**Supplementary Note: Sequence Variants of an 85-Residue Minibinder Against an HPt Domain-Containing Protein**

The target is an HPt domain-containing protein from Vescimonas, and the sequence shown may be one domain of it.

Target sequence: MTLKNLYDAIGASYDDTIERLMSADFLLRFVRKFPDDPSFAALKDALARGSTEEAFRAAHTLKGVCANLGFTRLRETAGQLTELLRAGTLEGTESLFLKLSEEYAHLLGQIALLD

Starting binder sequence: MSEEEKRKKARTLFRILFDLAYNGFSLETIEEAIKALLKEHPKLAKYLIKAMKKSSDEDSFFKKLKKIVKKEFKKVEEEEEEEEE

Structure prediction before any mutation:
Amino acid sequence: MTLKNLYDAIGASYDDTIERLMSADFLLRFVRKFPDDPSFAALKDALARGSTEEAFRAAHTLKGVCANLGFTRLRETAGQLTELLRAGTLEGTESLFLKLSEEYAHLLGQIALLD
Amino acid sequence: MSEEEKRKKARTLFRILFDLAYNGFSLETIEEAIKALLKEHPKLAKYLIKAMKKSSDEDSFFKKLKKIVKKEFKKVEEEEEEEEE
Repeated sequence: MTLKNLYDAIGASYDDTIERLMSADFLLRFVRKFPDDPSFAALKDALARGSTEEAFRAAHTLKGVCANLGFTRLRETAGQLTELLRAGTLEGTESLFLKLSEEYAHLLGQIALLD
Repeated sequence: MSEEEKRKKARTLFRILFDLAYNGFSLETIEEAIKALLKEHPKLAKYLIKAMKKSSDEDSFFKKLKKIVKKEFKKVEEEEEEEEE
């Protein structure tokens, strides 16, 4: 599987991402290491504990990483979580986290198929 | 690319590198990524250095990032001089 095919499979723009980052090899180095990013696990744990402050920090970090790497759907869903958590509420976070979890699992599945 | 486009790209790339490093990517990953970028775009190195100099710097991690970029810039310059011989 190519990096371009990964972006197609997650509904994101490889061409836009490469235009911004200027190098496929540069991008690939971060995409391969994205599963090591602790933000998703930290977000899951914080939501389970009901900590809106910790969950906000984790969601905001995840949003930023996804924005930089061009993971458009994850960025959007993490952004929605970030705004709910910024307001100090857990209302609506369960359904958004389920959606985020599906998008995250799909992305990690594609990363595992990279050559 | 024009000079203005190179400067804009370098500022954007520096912000991305800083964000990724600050958000938990290892210095090893950052260093390997910088090497890959500058191998493909060696002329970009001087613009990255300029972008780094314009930012305030109190964080030791930020100093390490600057050192990595400067090292790769010097290496690119040495390779260009050797090719001209």

Every structure and every ranking below is computed: each outcome reports how a structure prediction model sees the interface, and none comes from a laboratory measurement.

Variant 1. The mutations are Asp19Tyr and Glu40Asp, made in the starting binder. The variant ranks far worse, and the starting binder remains the parent. In the parent, Asp19 on helix 1 only grazes the target's Asn68, while Glu40, on helix 2, hydrogen-bonds to the target's Ser23 and rests against it. With both mutations the model finds no clear placement for the binder, so no new contacts can be read. Asp keeps the negative charge of Glu on a shorter side chain, which may not serve Ser23 as well, but the pair leaves the blame undivided.

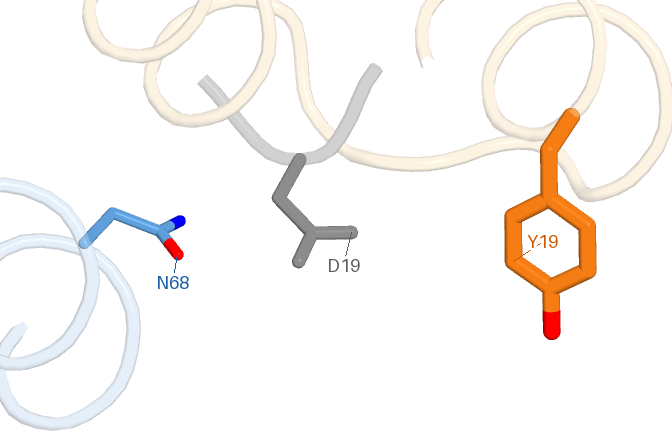
Close-up of Asp19Tyr near the target's Asn68, with the variant laid onto the earlier design's pose; the old side chain is gray, the new one orange and the target residue blue. Dashes in these pictures mark polar contacts in a single prediction; the discussion ignores those that don't recur across predictions.

Variant 2. Leu13Ile is combined with Lys54Asn. Predicted binding is improved, and the variant becomes the new parent. Position 13 lies on helix 1, where Leu touches the target's Leu21 and Met22; Ile keeps Leu21 but exchanges Met22 for Phe26. Position 54, on helix 3, has no steady target contact before or after. Ile is as greasy as Leu and so plausibly suits this nonpolar patch equally well, though the contacts do not show why the variant gains, or which mutation is responsible.

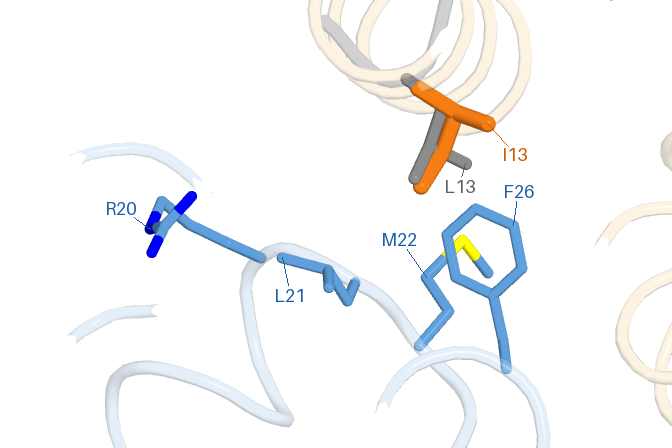
Close-up of Leu13Ile with the target's Arg20, Leu21, Met22 and Phe26.

Variant 3. This variant carries Leu20Gln on helix 1 and Ala33Arg on helix 2. The predicted effect is strongly negative, and the parent stands. Leu20 sits against the target's Phe30, Asn68 and Leu69, and Ala33 fits beside Phe26, Arg29 and Phe30. The model no longer settles on a binding position once both are replaced. A likely reason is polarity, since each mutation puts a polar or charged group where the parent offers a nonpolar one. Their separate shares are unknown.

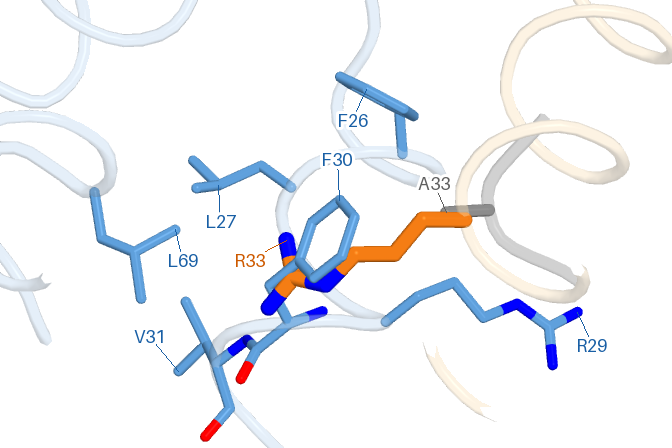
Close-up of Ala33Arg, laid onto the earlier design's pose, with the target's Phe26, Leu27, Arg29, Phe30, Val31 and Leu69.

Variant 4. Phe25Trp, in the loop between helices 1 and 2, is paired with Glu40Asp. The variant is predicted to bind far worse, and the parent is kept. Phe25 contacts the target's Phe30, Lys33 and Val65, and Glu40 again holds Ser23 through a hydrogen bond. Neither new side chain can be assigned contacts, because the binder has no dependable predicted placement. Glu40Asp also appears in variant 1, which fares just as badly, so the shorter acid is a reasonable suspect, but this variant alone cannot clear Trp25.

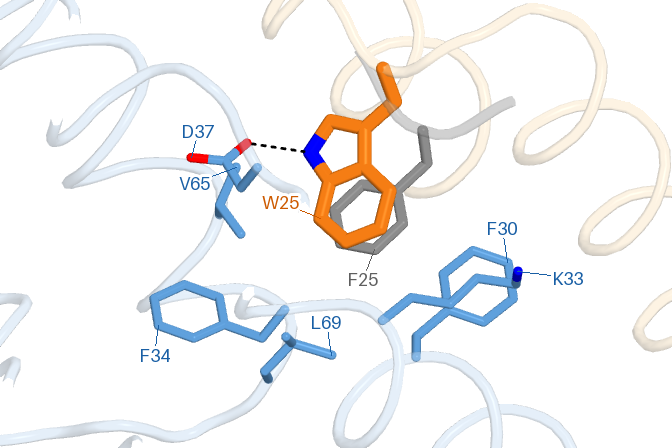
Close-up of Phe25Trp with the target's Phe30, Lys33, Phe34, Asp37, Val65 and Leu69.

Variant 5. Here Asn23Gln, on helix 1, accompanies Phe25Arg in the loop. Predicted affinity decreases by a large margin, and the parent does not change. Asn23 touches the target's Thr61 and Val65; Phe25 covers Phe30, Lys33 and Val65. The predicted binding arrangement is lost with the two mutations together. Arg25 would set a positive charge near the target's Lys33 in place of a greasy ring, which probably disfavors binding. The contribution of Gln23 cannot be separated.

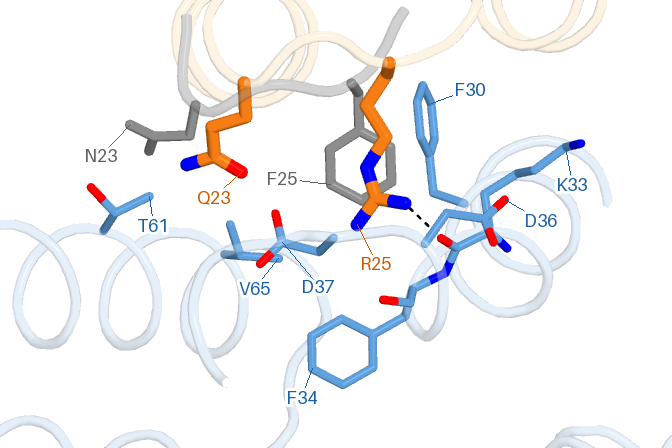
Close-up of Phe25Arg and Asn23Gln with the target's Phe30, Lys33, Phe34, Asp36, Asp37, Thr61 and Val65.

Variant 6. The same two positions now receive Asn23Leu and Phe25Met. Once more the variant ranks far worse than the parent, which is retained. Unlike variant 5, this one has readable contacts. Leu23 still meets the target's Thr61 and Val65, and Met25 keeps Phe30 and Lys33 but gives up Val65. The binder's Asp19 even gains a hydrogen bond to Asn68. Met is greasy but lacks an aromatic ring, which may matter here; still, the small change in contacts does not account for so large a drop.

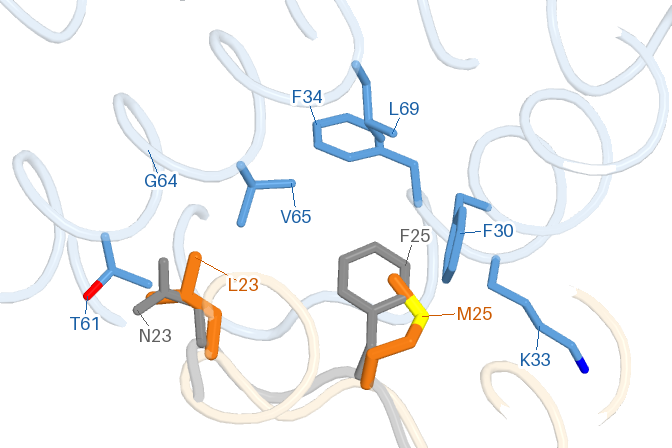
Close-up of Phe25Met and Asn23Leu with the target's Phe30, Lys33, Phe34, Thr61, Gly64, Val65 and Leu69.

Variant 7. Two helix 2 residues change, through Thr29Trp and Glu32Gln. Predicted binding is greatly reduced, so the parent carries on. Thr29 rests on the target's Phe30 and Lys33, whereas Trp29 leaves Phe30 and leans on Arg29 and Lys33. Residue 32 stays at the margin of Arg29 either way. Elsewhere, the binder's Ala36 gains Arg29, while Ile13 loses Leu21 and Ala33 loses Arg29. The much larger Trp may disturb the close fit of this helix, though the paired mutation leaves that open.

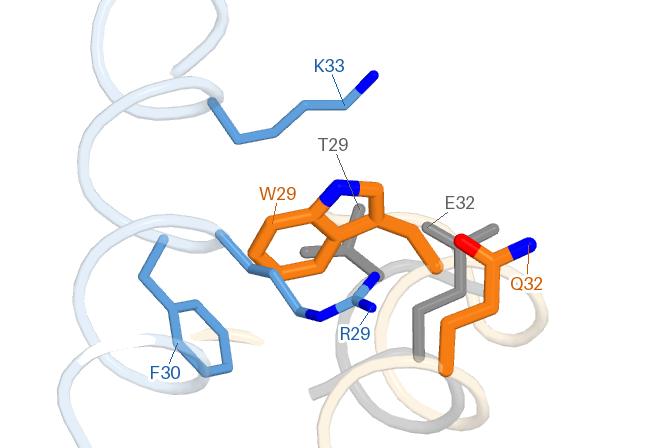
Close-up of Thr29Trp and Glu32Gln with the target's Arg29, Phe30 and Lys33.

Variant 8. Phe25Trp returns, this time with Leu44Ile on helix 3. Predicted binding is essentially unchanged, and the parent is not replaced. Trp25 keeps the target's Phe30 and Lys33, loses Val65, and adds Phe34 and Asp37, including a hydrogen bond to Asp37. Ile44 rests more firmly on Met22 than Leu44 does. The binder's Lys9 gains a salt bridge with Glu19, but Leu20 loses Asn68 and Ile30 loses Phe30. These gains and losses may offset one another. Trp25 is evidently tolerated in this setting, which deepens the suspicion about Asp40 in variant 4.

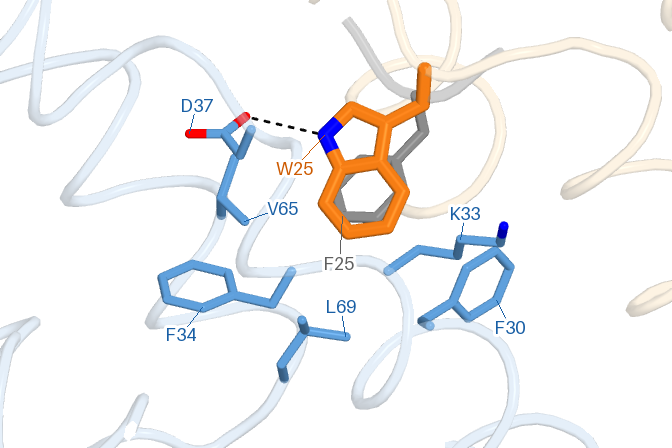
Close-up of Phe25Trp with the target's Phe30, Lys33, Phe34, Asp37, Val65 and Leu69.

Variant 9. Ile16Val, on helix 1, is joined by Asp57Ala in a loop. The variant ranks better and becomes the parent for what follows. Val16 touches the same target residues as Ile16, namely Leu21 and Asn68, with a slightly smaller greasy side chain. Residue 57 has no steady contact with the target in either form. The one shift nearby is at the binder's Ile13, which trades Leu21 for Met22. Nothing in these contacts explains the improvement, and the credit cannot be assigned to either mutation.

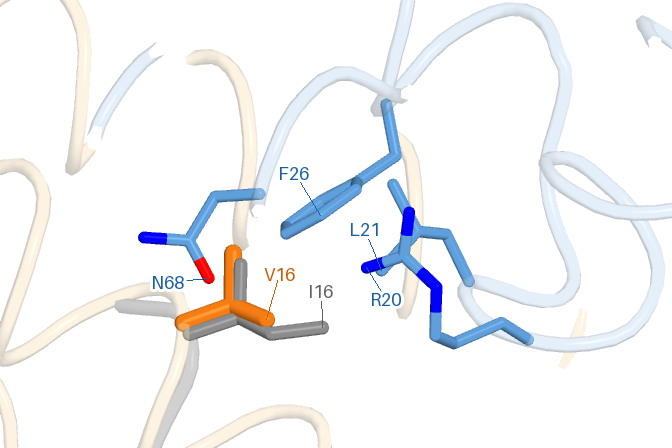
Close-up of Ile16Val with the target's Arg20, Leu21, Phe26 and Asn68.

Variant 10. On helix 2, Ala33Val is made together with Leu37Ile. The variant is predicted to bind far worse, leaving the parent in place. Ala33 lies against the target's Phe26, Arg29 and Phe30, and Leu37 against Phe26. Both replacements are nonpolar, yet the model cannot place the binder with confidence. Since polarity is preserved, size or shape is the likelier problem: Val is bulkier than Ala at a position in close contact with the target. Ile37 could equally be at fault.

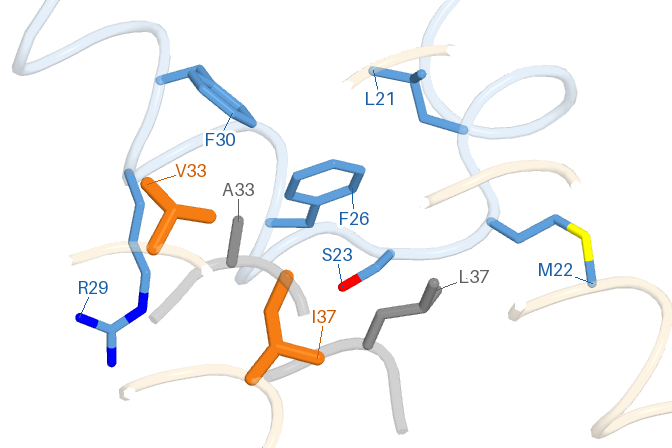
Close-up of Ala33Val and Leu37Ile with the target's Leu21, Met22, Ser23, Phe26, Arg29 and Phe30.

Variant 11. Leu20Ile on helix 1 and Ala36Val on helix 2 are introduced together. The predicted effect is negative and large, and the parent holds. Leu20 touches the target's Phe30 and Asn68, but Ile20 keeps only Phe30. Val36 retains Asp25 and adds Arg29. Around them, the binder's Ile13 loses Phe26, Leu17 loses Phe30, and Glu40 loses its packing on Ser23 while coming close to the like-charged Asp25. The differently shaped Ile may fill this site less well than Leu, but the pair does not settle the point.

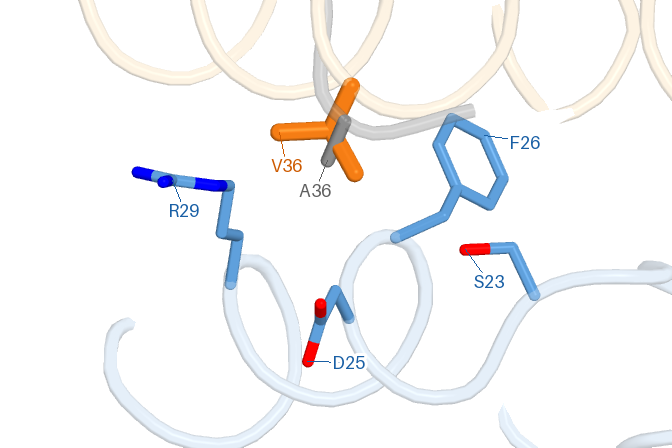
Close-up of Ala36Val with the target's Ser23, Asp25, Phe26 and Arg29.

Variant 12. Ala36Val is tried again, now beside Phe25Tyr. The variant ranks about level with the parent, which is kept. Tyr25 still covers the target's Phe30 and Lys33, and its side chain hydrogen-bonds to the backbone of Phe30 and Phe34, but the packing on Phe34 and Val65 goes. Val36 holds Asp25 as Ala36 does. Glu40 again loses its packing on Ser23 and nears Asp25, so that shift alone is unlikely to explain variant 11. Suspicion there moves toward Ile20. Tyr25 keeps an aromatic ring, which may be why it is tolerated.

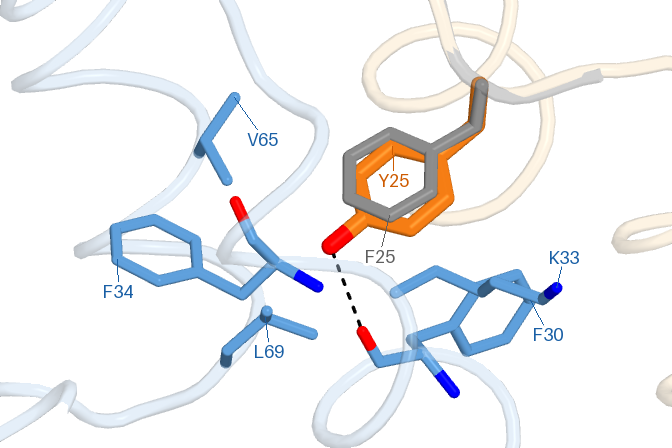
Close-up of Phe25Tyr with the target's Phe30, Lys33, Phe34, Val65 and Leu69.

Variant 13. Phe25Trp is combined with Phe61Thr on the binder's helix 4. Predicted affinity increases, and this variant takes over as the parent. Trp25 keeps all of Phe25's partners on the target, Phe30, Lys33, Phe34 and Val65, and adds Asp37 through both packing and a hydrogen bond. The binder's residue 61 has no steady target contact before or after. Ile13 regains Leu21, while Met1 loses Met22 and Asn23 loses Val65. The polar contact with Asp37 may help, but Trp25 gives no clear gain in variant 8, so the credit stays shared.

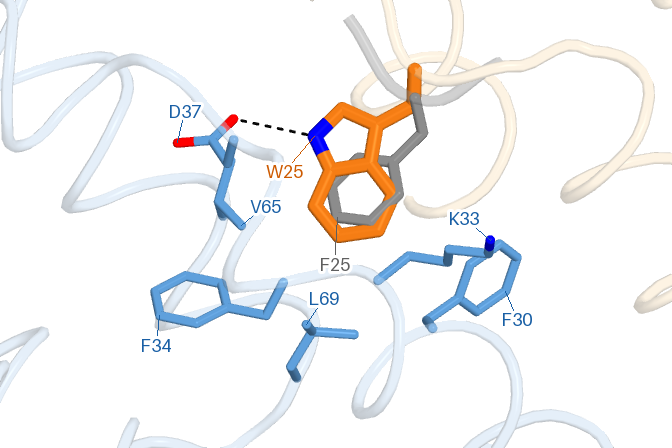
Close-up of Phe25Trp with the target's Phe30, Lys33, Phe34, Asp37, Val65 and Leu69.

Variant 14. The mutations are Leu20Met on helix 1 and Glu32Trp on helix 2. Predicted binding stays about the same, and the parent remains. Met20 keeps the target's Phe30 and Val65 and reaches Asn68 and Leu69 as well. Trp32 turns a marginal contact into packing on Arg29 and Lys33, with a hydrogen bond from its own backbone to Arg29. Against this, the binder's Thr29 and Ile30 both lose Phe30, and Ala33 loses Arg29. New contacts and lost ones may balance. Met, greasy and unbranched, appears acceptable at position 20.

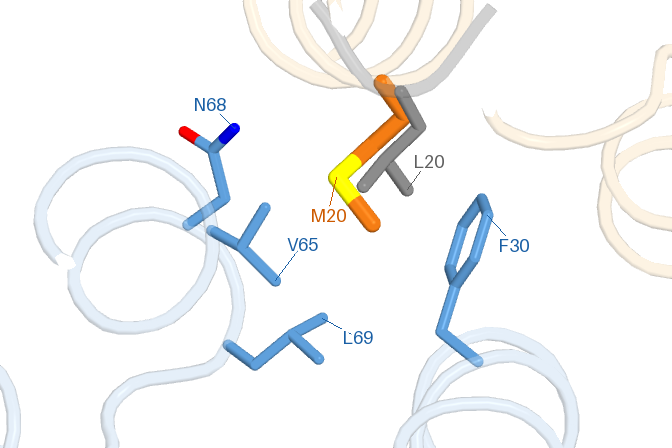
Close-up of Leu20Met with the target's Phe30, Val65, Asn68 and Leu69.

Variant 15. Ile13Leu, on helix 1, is made with Glu40Trp on helix 2. The variant ranks far worse, and the parent is unchanged. Ile13 touches the target's Leu21, Met22 and Phe26; Glu40 bonds to Ser23. No trustworthy binding position emerges for the double mutant. Leu13 is the residue of the starting binder, where it is accommodated, so Trp40 is the likelier cause: it swaps a charged group that hydrogen-bonds to Ser23 for a large aromatic one.

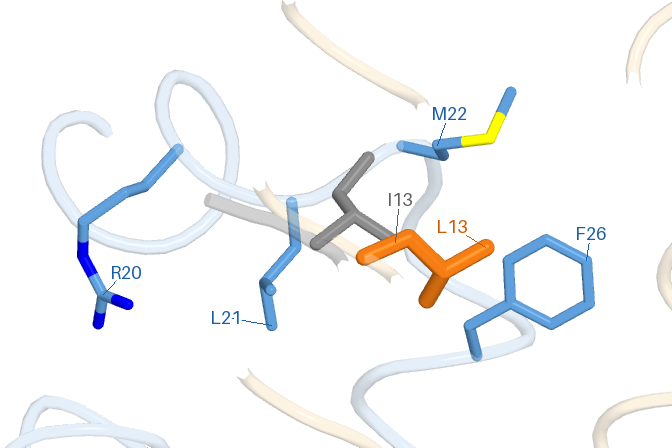
Close-up of Ile13Leu with the target's Arg20, Leu21, Met22 and Phe26.

Variant 16. Trp25Phe restores the earlier loop residue, alongside Met52Phe on helix 3. Predicted binding is roughly unchanged, and the parent keeps its place. Phe25 retains the target's Phe30, Lys33, Phe34 and Val65 but loses Asp37 and its hydrogen bond. Residue 52 has no steady target contact in either form. Met1 and Asn23 regain Met22 and Val65, while Ile13 loses Met22 and Leu17 loses Phe30. The bond to Asp37 therefore seems not to be essential, unless Phe52 compensates for its loss.

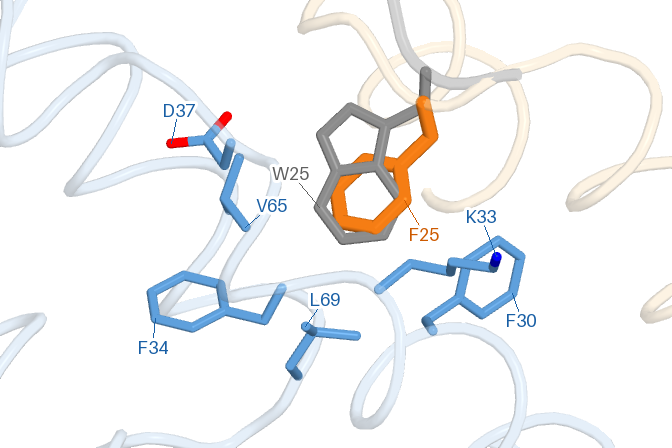
Close-up of Trp25Phe with the target's Phe30, Lys33, Phe34, Asp37, Val65 and Leu69.

Variant 17. Two helix 1 residues change, through Lys9Tyr and Ile13Asp. Predicted affinity decreases sharply, and the parent is retained. The side chain of Lys9 hydrogen-bonds to the backbone of the target's Glu19 and rests on Met22, while Ile13 lies against Leu21, Met22 and Phe26. The double mutant has no reliable predicted placement. Asp13 would put a negative charge into a greasy patch, a probable cause, although the loss of Lys9 may also contribute.

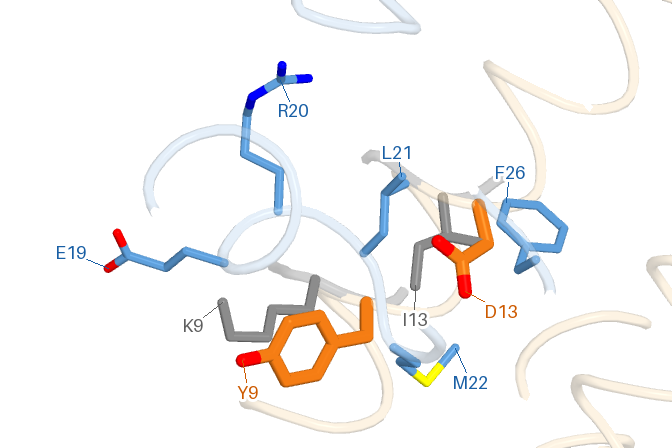
Close-up of Ile13Asp and Lys9Tyr with the target's Glu19, Arg20, Leu21, Met22 and Phe26.

The best design overall is variant 13, which differs from the starting binder by Leu13Ile, Ile16Val, Phe25Trp, Lys54Asn, Asp57Ala and Phe61Thr. It is predicted to bind far better than the start, with a confident modelled interface.

Final binder sequence: MSEEEKRKKARTIFRVLFDLAYNGWSLETIEEAIKALLKEHPKLAKYLIKAMKNSSAEDSTFKKLKKIVKKEFKKVEEEEEEEEE

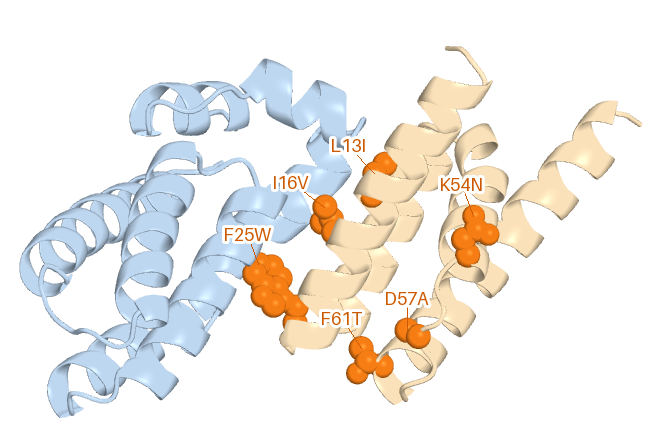
The whole final complex, with the target in pale blue, the binder in pale orange and the side chains that differ from the start as orange spheres.

What this target wants from a binder, as far as the predictions go, is a greasy face on helices 1 and 2, with an aromatic residue in the loop between them and a few polar anchors at the edge. On helix 1, they favor Ile or Leu at 13 and Val or Ile at 16, facing Leu21, Met22, Phe26 and Asn68 of the target. Position 20 accepts Leu or Met against Phe30 and Val65; Ile and Gln appear there only in variants that rank far worse. At 25, Phe, Tyr and Trp are all tolerated beside Phe30 and Lys33, whereas Met and Arg occur only in poor variants, each time with a change at Asn23. On helix 2, the predictions favor keeping Ala33 small and Glu40 intact for Ser23: both replacements at each position come with large losses, though always alongside another mutation. Lys9 and Thr29 are best kept on similar, equally shared evidence, while position 36 tolerates Val. Charge in the greasy patch and added bulk at 33 are the main things to avoid. The mutations at 54, 57 and 61 accompany gains without touching the target, so their value remains unresolved.